A tyrosine, lying on a strand among hydrophobic side chains, marked the binding site on the bacterial putative methyltransferase YcgJ. A 66-residue minibinder set its first helix against this ring and its second along a surface of mixed charged and nonpolar groups.

Target sequence: MKKFDKIYKYYDGAIKFFNLNKKEEIKEALKLKGDEIVLDVGGGTGRLAEFLSPESKEYYILDESEGMLSRVKKASNVFPVFGDARNLEFEDLSFDIAIMSDTIHHIKNHEKLFEEIARVLKPNGRLLILDFEKYNFKTRILRACEFFLFGKTYFMTSDEARSLTEKYFKIVDFIKKGYYYIIVGEKNV

Starting binder: MSRRRRRSLSEVRDRLVYAIPSPDGDSATVYERTEDGEWTGREVRYDSSVRFRFLSRALKALLLDF

This is the structural model for those sequences.
């Protein structure tokens, strides 16, 4: 047995334990009815999908890392898709829900990102954003650490994220939680 | 600029991708369906970016949720 595989399982288990509260808040904010087609942008290994896909019709996980997608647990309504969120290879008006949880700060050119999300959402479709306050003390430590791992990151304050979201969506919920925020926007057509 | 390819969701599902992780956990074999309806397989090795993604997730858990 490889030490790396054992370490992966340990880290994944610890991450699931510590992130429980945010997953419940996302679920509460989305209020899924079971008939929604969902796009999880930057969804990685599909940890959120394990929680939300049982209440979705179809759940698509988009990520630019095939290595992350290869770890998605199989489920009949979960579809890993390799791609770039700024150039989505989906038809217009494909999804009821788009989720960007822990994702936006890794993507350069947020306006192109939002253009693509708005394009692929159906009329009255919804976007949920969960991300971290740029200037919060915990986030500043995280940014320093992630700079050495990934290079430049693109955090926003909740007000900046709201303002950008308002260019494309009607804000239907805006929740500040100290170091993180949740925004729900609705596409009007 | 190259022309973007936009697919219906049924087309996305028809390119079904299976990933079978190696027992060692260092790689996965990714199978996908070609346009001809045949299956292709390739090995995807986990590189440092995957490790960094997991380290970042662990760091976020420790800093933000602890």
């Amino acid at each position: 047995m490889k030490k790396f595989d054992k370490i992966y399982k340990y880290y994944d288990g610890a991450i699931k334990f510590f992130n429980l509260n945010k997953k419940e808040e996302i679920k509460e904010a989305l209020k899924l009815k079971g008939d929604e087609i969902v796009l999880d942008v930057g969804g990685g290994t599909g940890r959120l999908a394990e929680f939300l896909s049982p209440e979705s019709k179809e759940y698509y996980i988009l990520d630019e890392s095939e290595g992350m997608l290869s770890r998605v647990k199989k489920a009949s309504n979960v579809f890993p898709v390799f791609g770039d969120a700024r150039n989505l290879e989906f038809e217009d008006l494909s999804f009821d829900i788009a989720i960007m949880s822990d994702t936006i700060h890794h993507i350069k050119n947020h306006e192109k990102l939002f253009e693509e999300i708005a394009r692929v959402l159906k009329p009255n479709g919804r976007l949920l954003i969960l991300d971290f306050e740029k200037y919060n003390f915990k986030t500043r430590i995280l940014r320093a650490c992630e700079f050495f791992l990934f290079g430049k990151t693109y955090f926003m304050t909740s007000d900046e994220a709201r303002s950008l979201t308002e260019k494309y969506f009607k804000i239907v919920d805006f929740i500040k939680k100290g170091y993180y925020y949740i925004i729900v926007g609705e596409k009007n057509v | 600029m190259s022309r973007r390819r936009r697919r219906s969701l049924s087309e996305v599902r028809d390119r079904l991708v299976y990933a079978i992780p190696s027992p060692d956990g260092d790689s996965a074999t990714v199978y996908e369906r070609t346009e001809d309806g045949e299956w292709t397989g390739r090995e995807v090795r986990y590189d440092s970016s995957v490790r960094f993604r997991f380290l970042s997730r662990a760091l976020k858990a420790l800093l933000l949720d602890f």

All structures and changes in binding came from computation, not experiment. Each design was compared with its parent, the best so far, and only improvements were carried forward.

With P21L/R42Y/L59A, predicted binding was far weaker. The binder's Arg42 had formed a salt bridge with target Glu66, which tyrosine cannot replace, and its Leu59 had rested on target Cys145. The design could not be placed reliably, so blame could not be assigned.

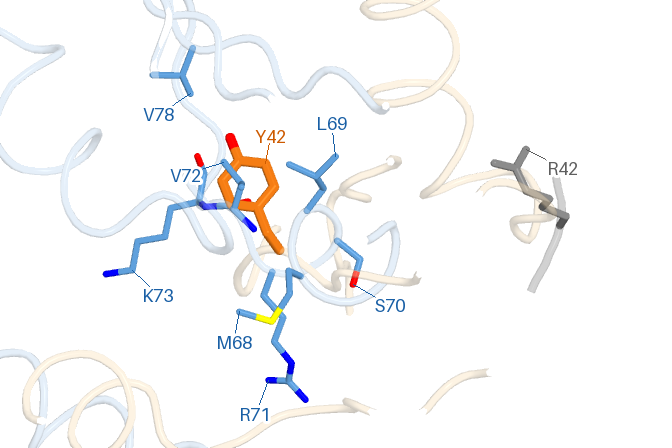
R42Y overlaid on the parent's pose, with the old side chain gray, the new one orange, and target residues, including Ser70 and Arg71, blue. Dashes in these pictures mark polar contacts in a single prediction; the discussion ignores those that don't recur across predictions.

P21V/A61R/D65G scored above the start and became the parent. Binder Val21 reached target Arg71, while Arg61 met target Ile15 and Asn19. Gly65 gave up a salt bridge to target Lys22, but neighbouring Phe66 settled against the target's Lys22, Leu130 and Phe132. Glycine's flexibility may have let the tail move, though no swap was isolated.

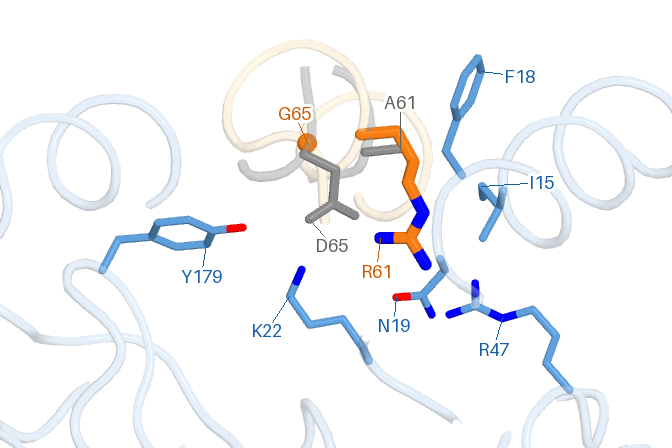
A61R and D65G near target Ile15, Phe18, Asn19 and Lys22.

S8T left predicted binding about the same and was not kept. The threonine, in a binder loop, leaned on target Glu91, which serine had only grazed, apparently to little effect.

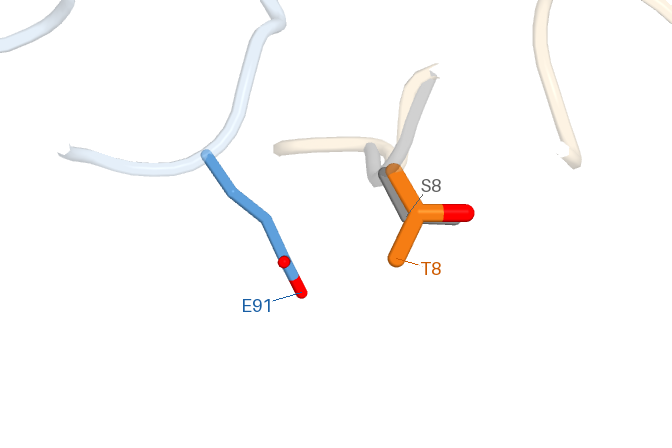
S8T beside target Glu91.

R13Y/A19T/R51I scored far below the parent. In the binder's first helix, Arg13 had paired with target Glu58, hydrogen-bonded to Tyr60, the site's tyrosine, and lain against Phe79. Losing its charge was a plausible cause, but the other swaps and an uncertain pose left this unproven.

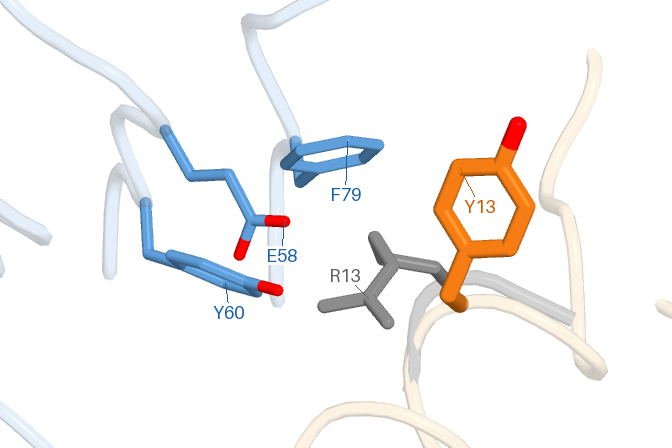
R13Y with target Glu58, Tyr60 and Phe79.

R6H/R53L/F54L was expected to reduce affinity. It removed the arginines that had bridged to target Asp92 and Asp63, along with an aromatic ring that had touched target Tyr8, Thr45 and Met68. No dependable pose emerged to separate these losses.

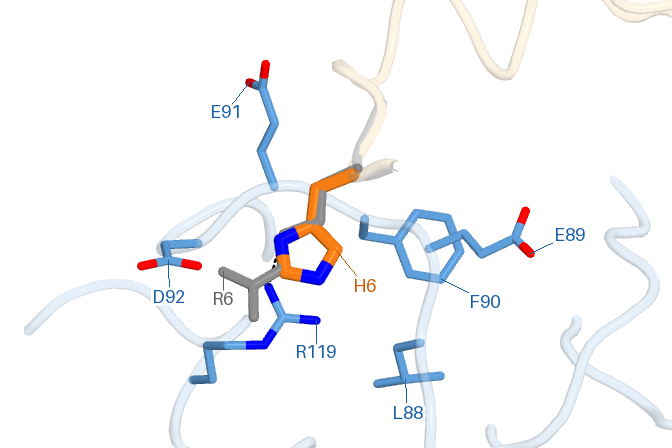
R6H near target Phe90, Asp92 and Arg119.

The modelled interaction got weaker with Y46Q. Glutamine in this binder loop kept a hydrogen bond to target Arg71, but lost the one to Ser70 and the ring's packing against Gly67 and Arg71. A polar tip alone seemed insufficient here.

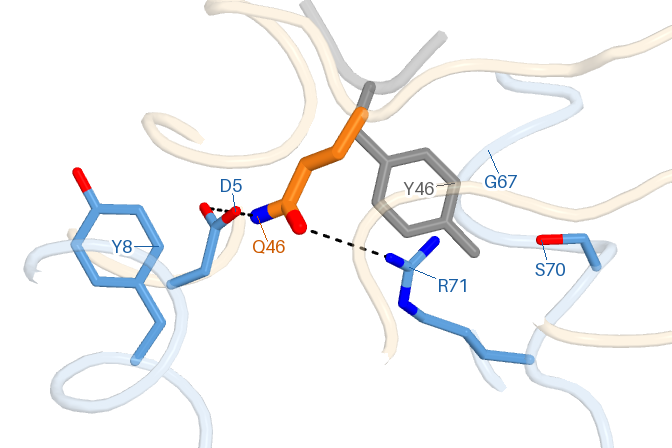
Y46Q with target Gly67, Ser70 and Arg71.

L16Y made predicted binding stronger and was carried forward. Leucine in this binder loop had made no lasting contact, whereas tyrosine lay against target Lys74 and Phe79. The longer, flat side chain probably reached surface that leucine could not.

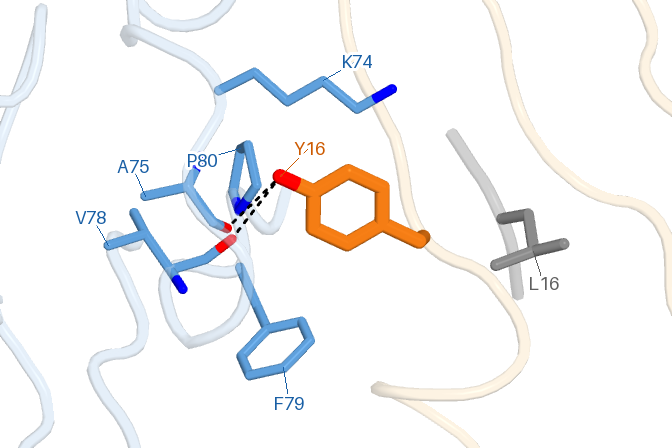
L16Y with target Lys74, Phe79 and Pro80.

W39V/V50D/F66L scored below the parent. Binder position 39 stayed off the interface, Asp50 lost valine's contact with target Gly67, and Leu66 lacked phenylalanine's contacts with target Asn19 and Phe132. The salt bridge from binder Arg53 to target Asp63 also gave way to one from binder Arg57, suggesting a disturbed second helix.

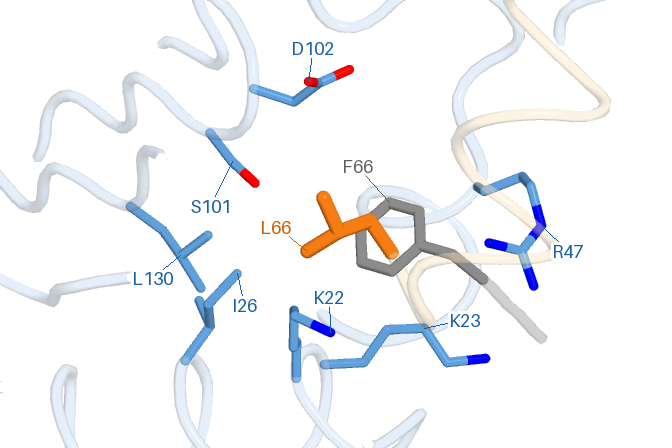
F66L near target Lys22, Asp102 and Leu130, with the parent overlaid on the new pose.

Predicted binding was much weaker for R6K/L9Y/R57E. Binder Leu9 had nestled among target Ile37, Tyr60, Phe90 and Phe95, where a larger, more polar tyrosine might fit poorly. However, the design also reversed a charge beside target Arg47 and altered the partner of Asp92, and its pose was unresolved.

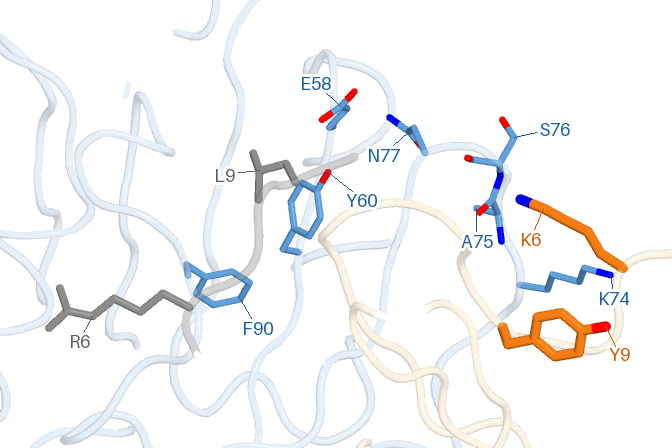
R6K and L9Y overlaid on the parent's pose, with target Glu58, Tyr60 and Phe90.

R7V/L9W/Y16M/S49Y also scored far below the parent. Tryptophan may have overfilled the hollow around binder Leu9, and methionine replaced the useful Tyr16 ring. Binder Arg7 had held target Glu89 and Glu91 through backbone hydrogen bonds, which valine could in principle retain. Without a credible pose, these remained guesses.

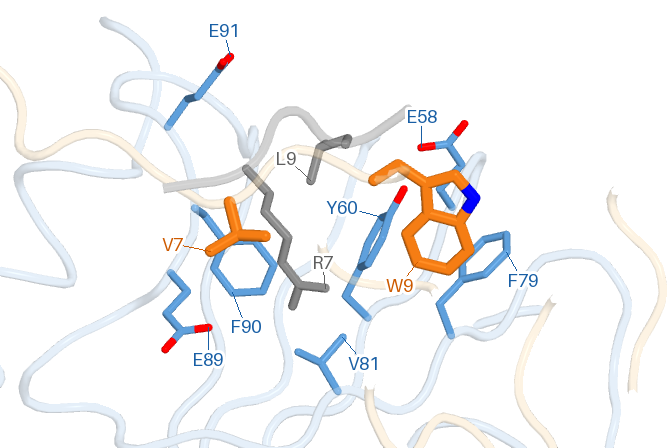
L9W and R7V overlaid on the parent's pose, with target Tyr60, Glu89, Phe90 and Glu91.

V50D/R57E/F66L was expected to enhance affinity and became the parent. Binder Arg57 had sat near the similarly charged target Arg47. Glu57 removed that repulsion, hydrogen-bonded to both backbone and side chain of target Thr45, and touched Met68. Asp50 only brushed the target, while Leu66 lay against target Lys22, Asp102 and Phe132. Glu57 seemed the likeliest contributor, though it was never tested alone. Each of these swaps had appeared in a losing design, so a poor combination need not condemn its members.

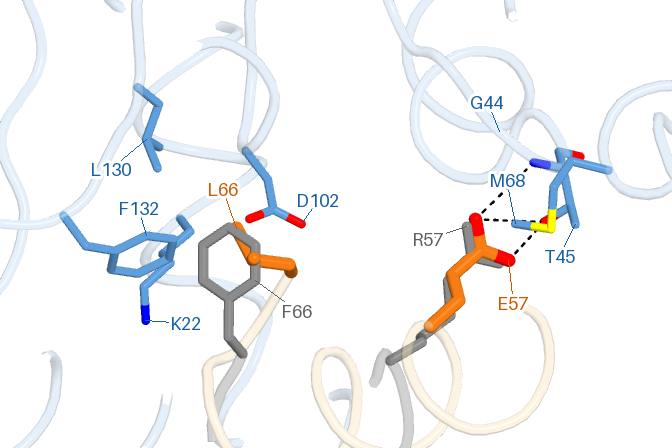
F66L and R57E with target Lys22, Thr45, Met68 and Phe132.

The modelled interaction got far weaker with L9W/S56R/K60H/G65L. Binder Lys60 had formed salt bridges with target Asp102 and Glu146, which a shorter, mostly neutral histidine would struggle to maintain. The other swaps all added bulk, including tryptophan again at binder position 9. No trustworthy placement was found, leaving several suspects.

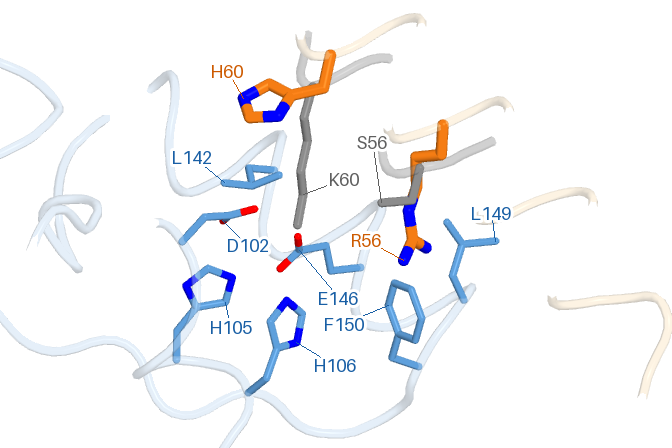
K60H and S56R overlaid on the parent's pose, with target Asp102, Glu146 and Phe150.

R53Y alone was expected to reduce affinity sharply. Tyrosine preserved the second helix's packing against target Met68 and Phe150 but lost the salt bridge to Asp63, and binder Glu57 let go of target Thr45. Arginine therefore appeared to supply both a charge pair and support for nearby hydrogen bonds.

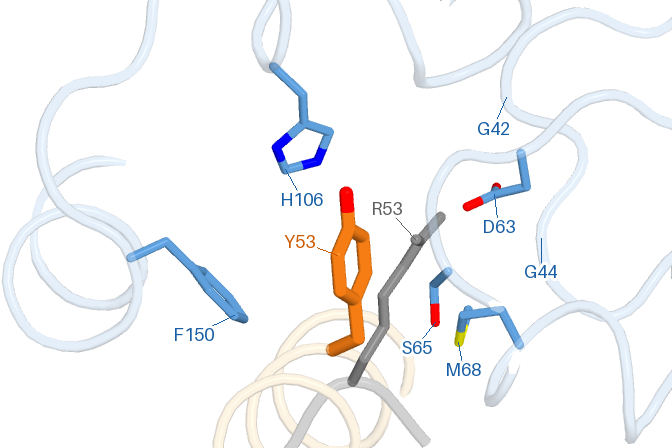
R53Y with target Asp63, Met68 and Phe150.

L9M/V21I/R53H/L66V scored below the parent. In the binder, Met9 missed target Ile37, His53 lacked the bridge to target Asp63, and Val66 left target Asp102 and Phe132 for Lys23 and Leu48. Ile21 still touched target Arg71. The lost bridge echoed R53Y, although any of the swaps could have contributed.

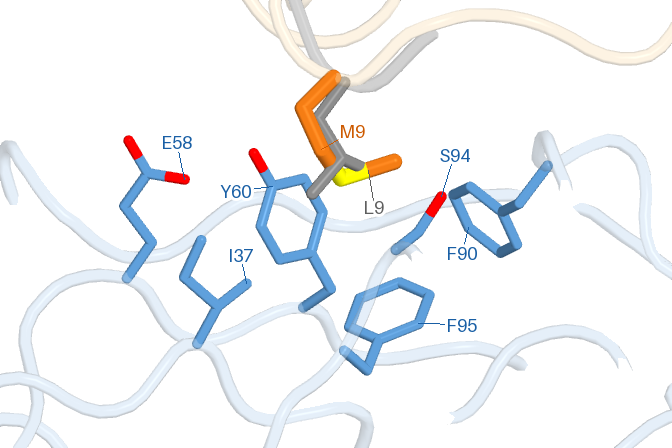
L9M among target Ile37, Tyr60, Phe90 and Phe95.

With S10A/W39V/T40V/S56L, predicted binding was stronger, and the swaps were kept. Among them, only binder position 56 made sustained contact: serine had touched target Phe150, and leucine covered Glu146 as well. Added nonpolar packing was a reasonable explanation, but the other swaps might have helped through the binder's own fold.

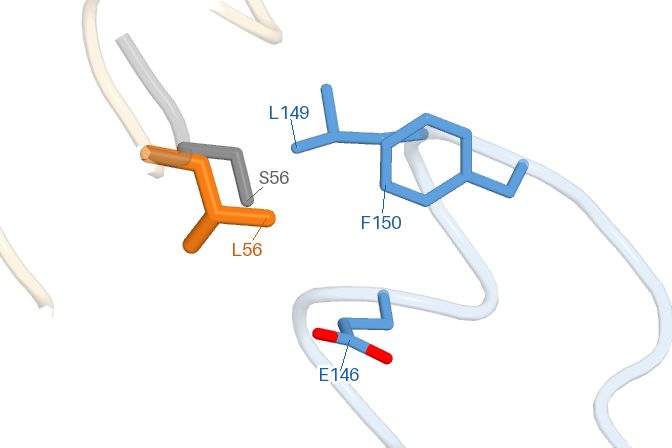
S56L with target Glu146, Leu149 and Phe150.

This design was the best overall and scored far above the start. It combined P21V/A61R/D65G, L16Y, V50D/R57E/F66L and S10A/W39V/T40V/S56L.

Final binder: MSRRRRRSLAEVRDRYVYAIVSPDGDSATVYERTEDGEVVGREVRYDSSDRFRFLLEALKRLLLGL

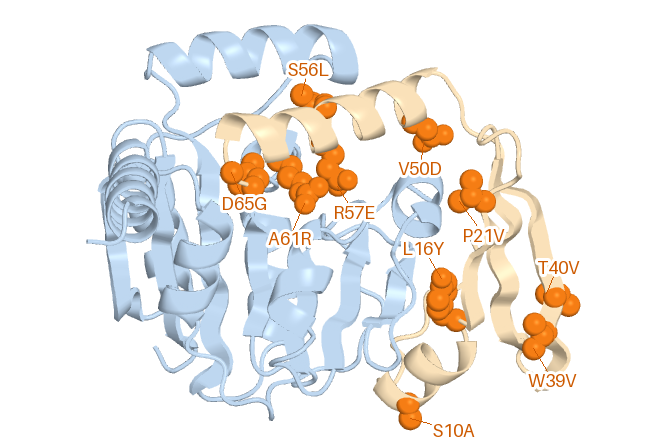
The final complex, with the target pale blue, the binder pale orange, and side chains that differ from the start as orange spheres.

In and around the binder's first helix, the predictions favored leucine at 9 in the hydrophobic hollow by target Tyr60, with arginines at 6 and 13 facing target Asp92 and Glu58. In the binder's loops, they preferred tyrosine at 16, near target Phe79 and Pro80, and at 46, against target Ser70 and Arg71.

Along the second helix, they favored complementary chemistry: binder Arg53 for target Asp63, Glu57 for target Thr45 and Arg47, Lys60 for target Asp102 and Glu146, and Leu56 against target Phe150. Single swaps supported binder Tyr16, Tyr46 and Arg53, while the other preferences rested on contacts and combined swaps. The changes to avoid, by these predictions, were large aromatics at binder position 9, loss of the ring at 46, and neutral replacements for the basic residues paired with the target's acids.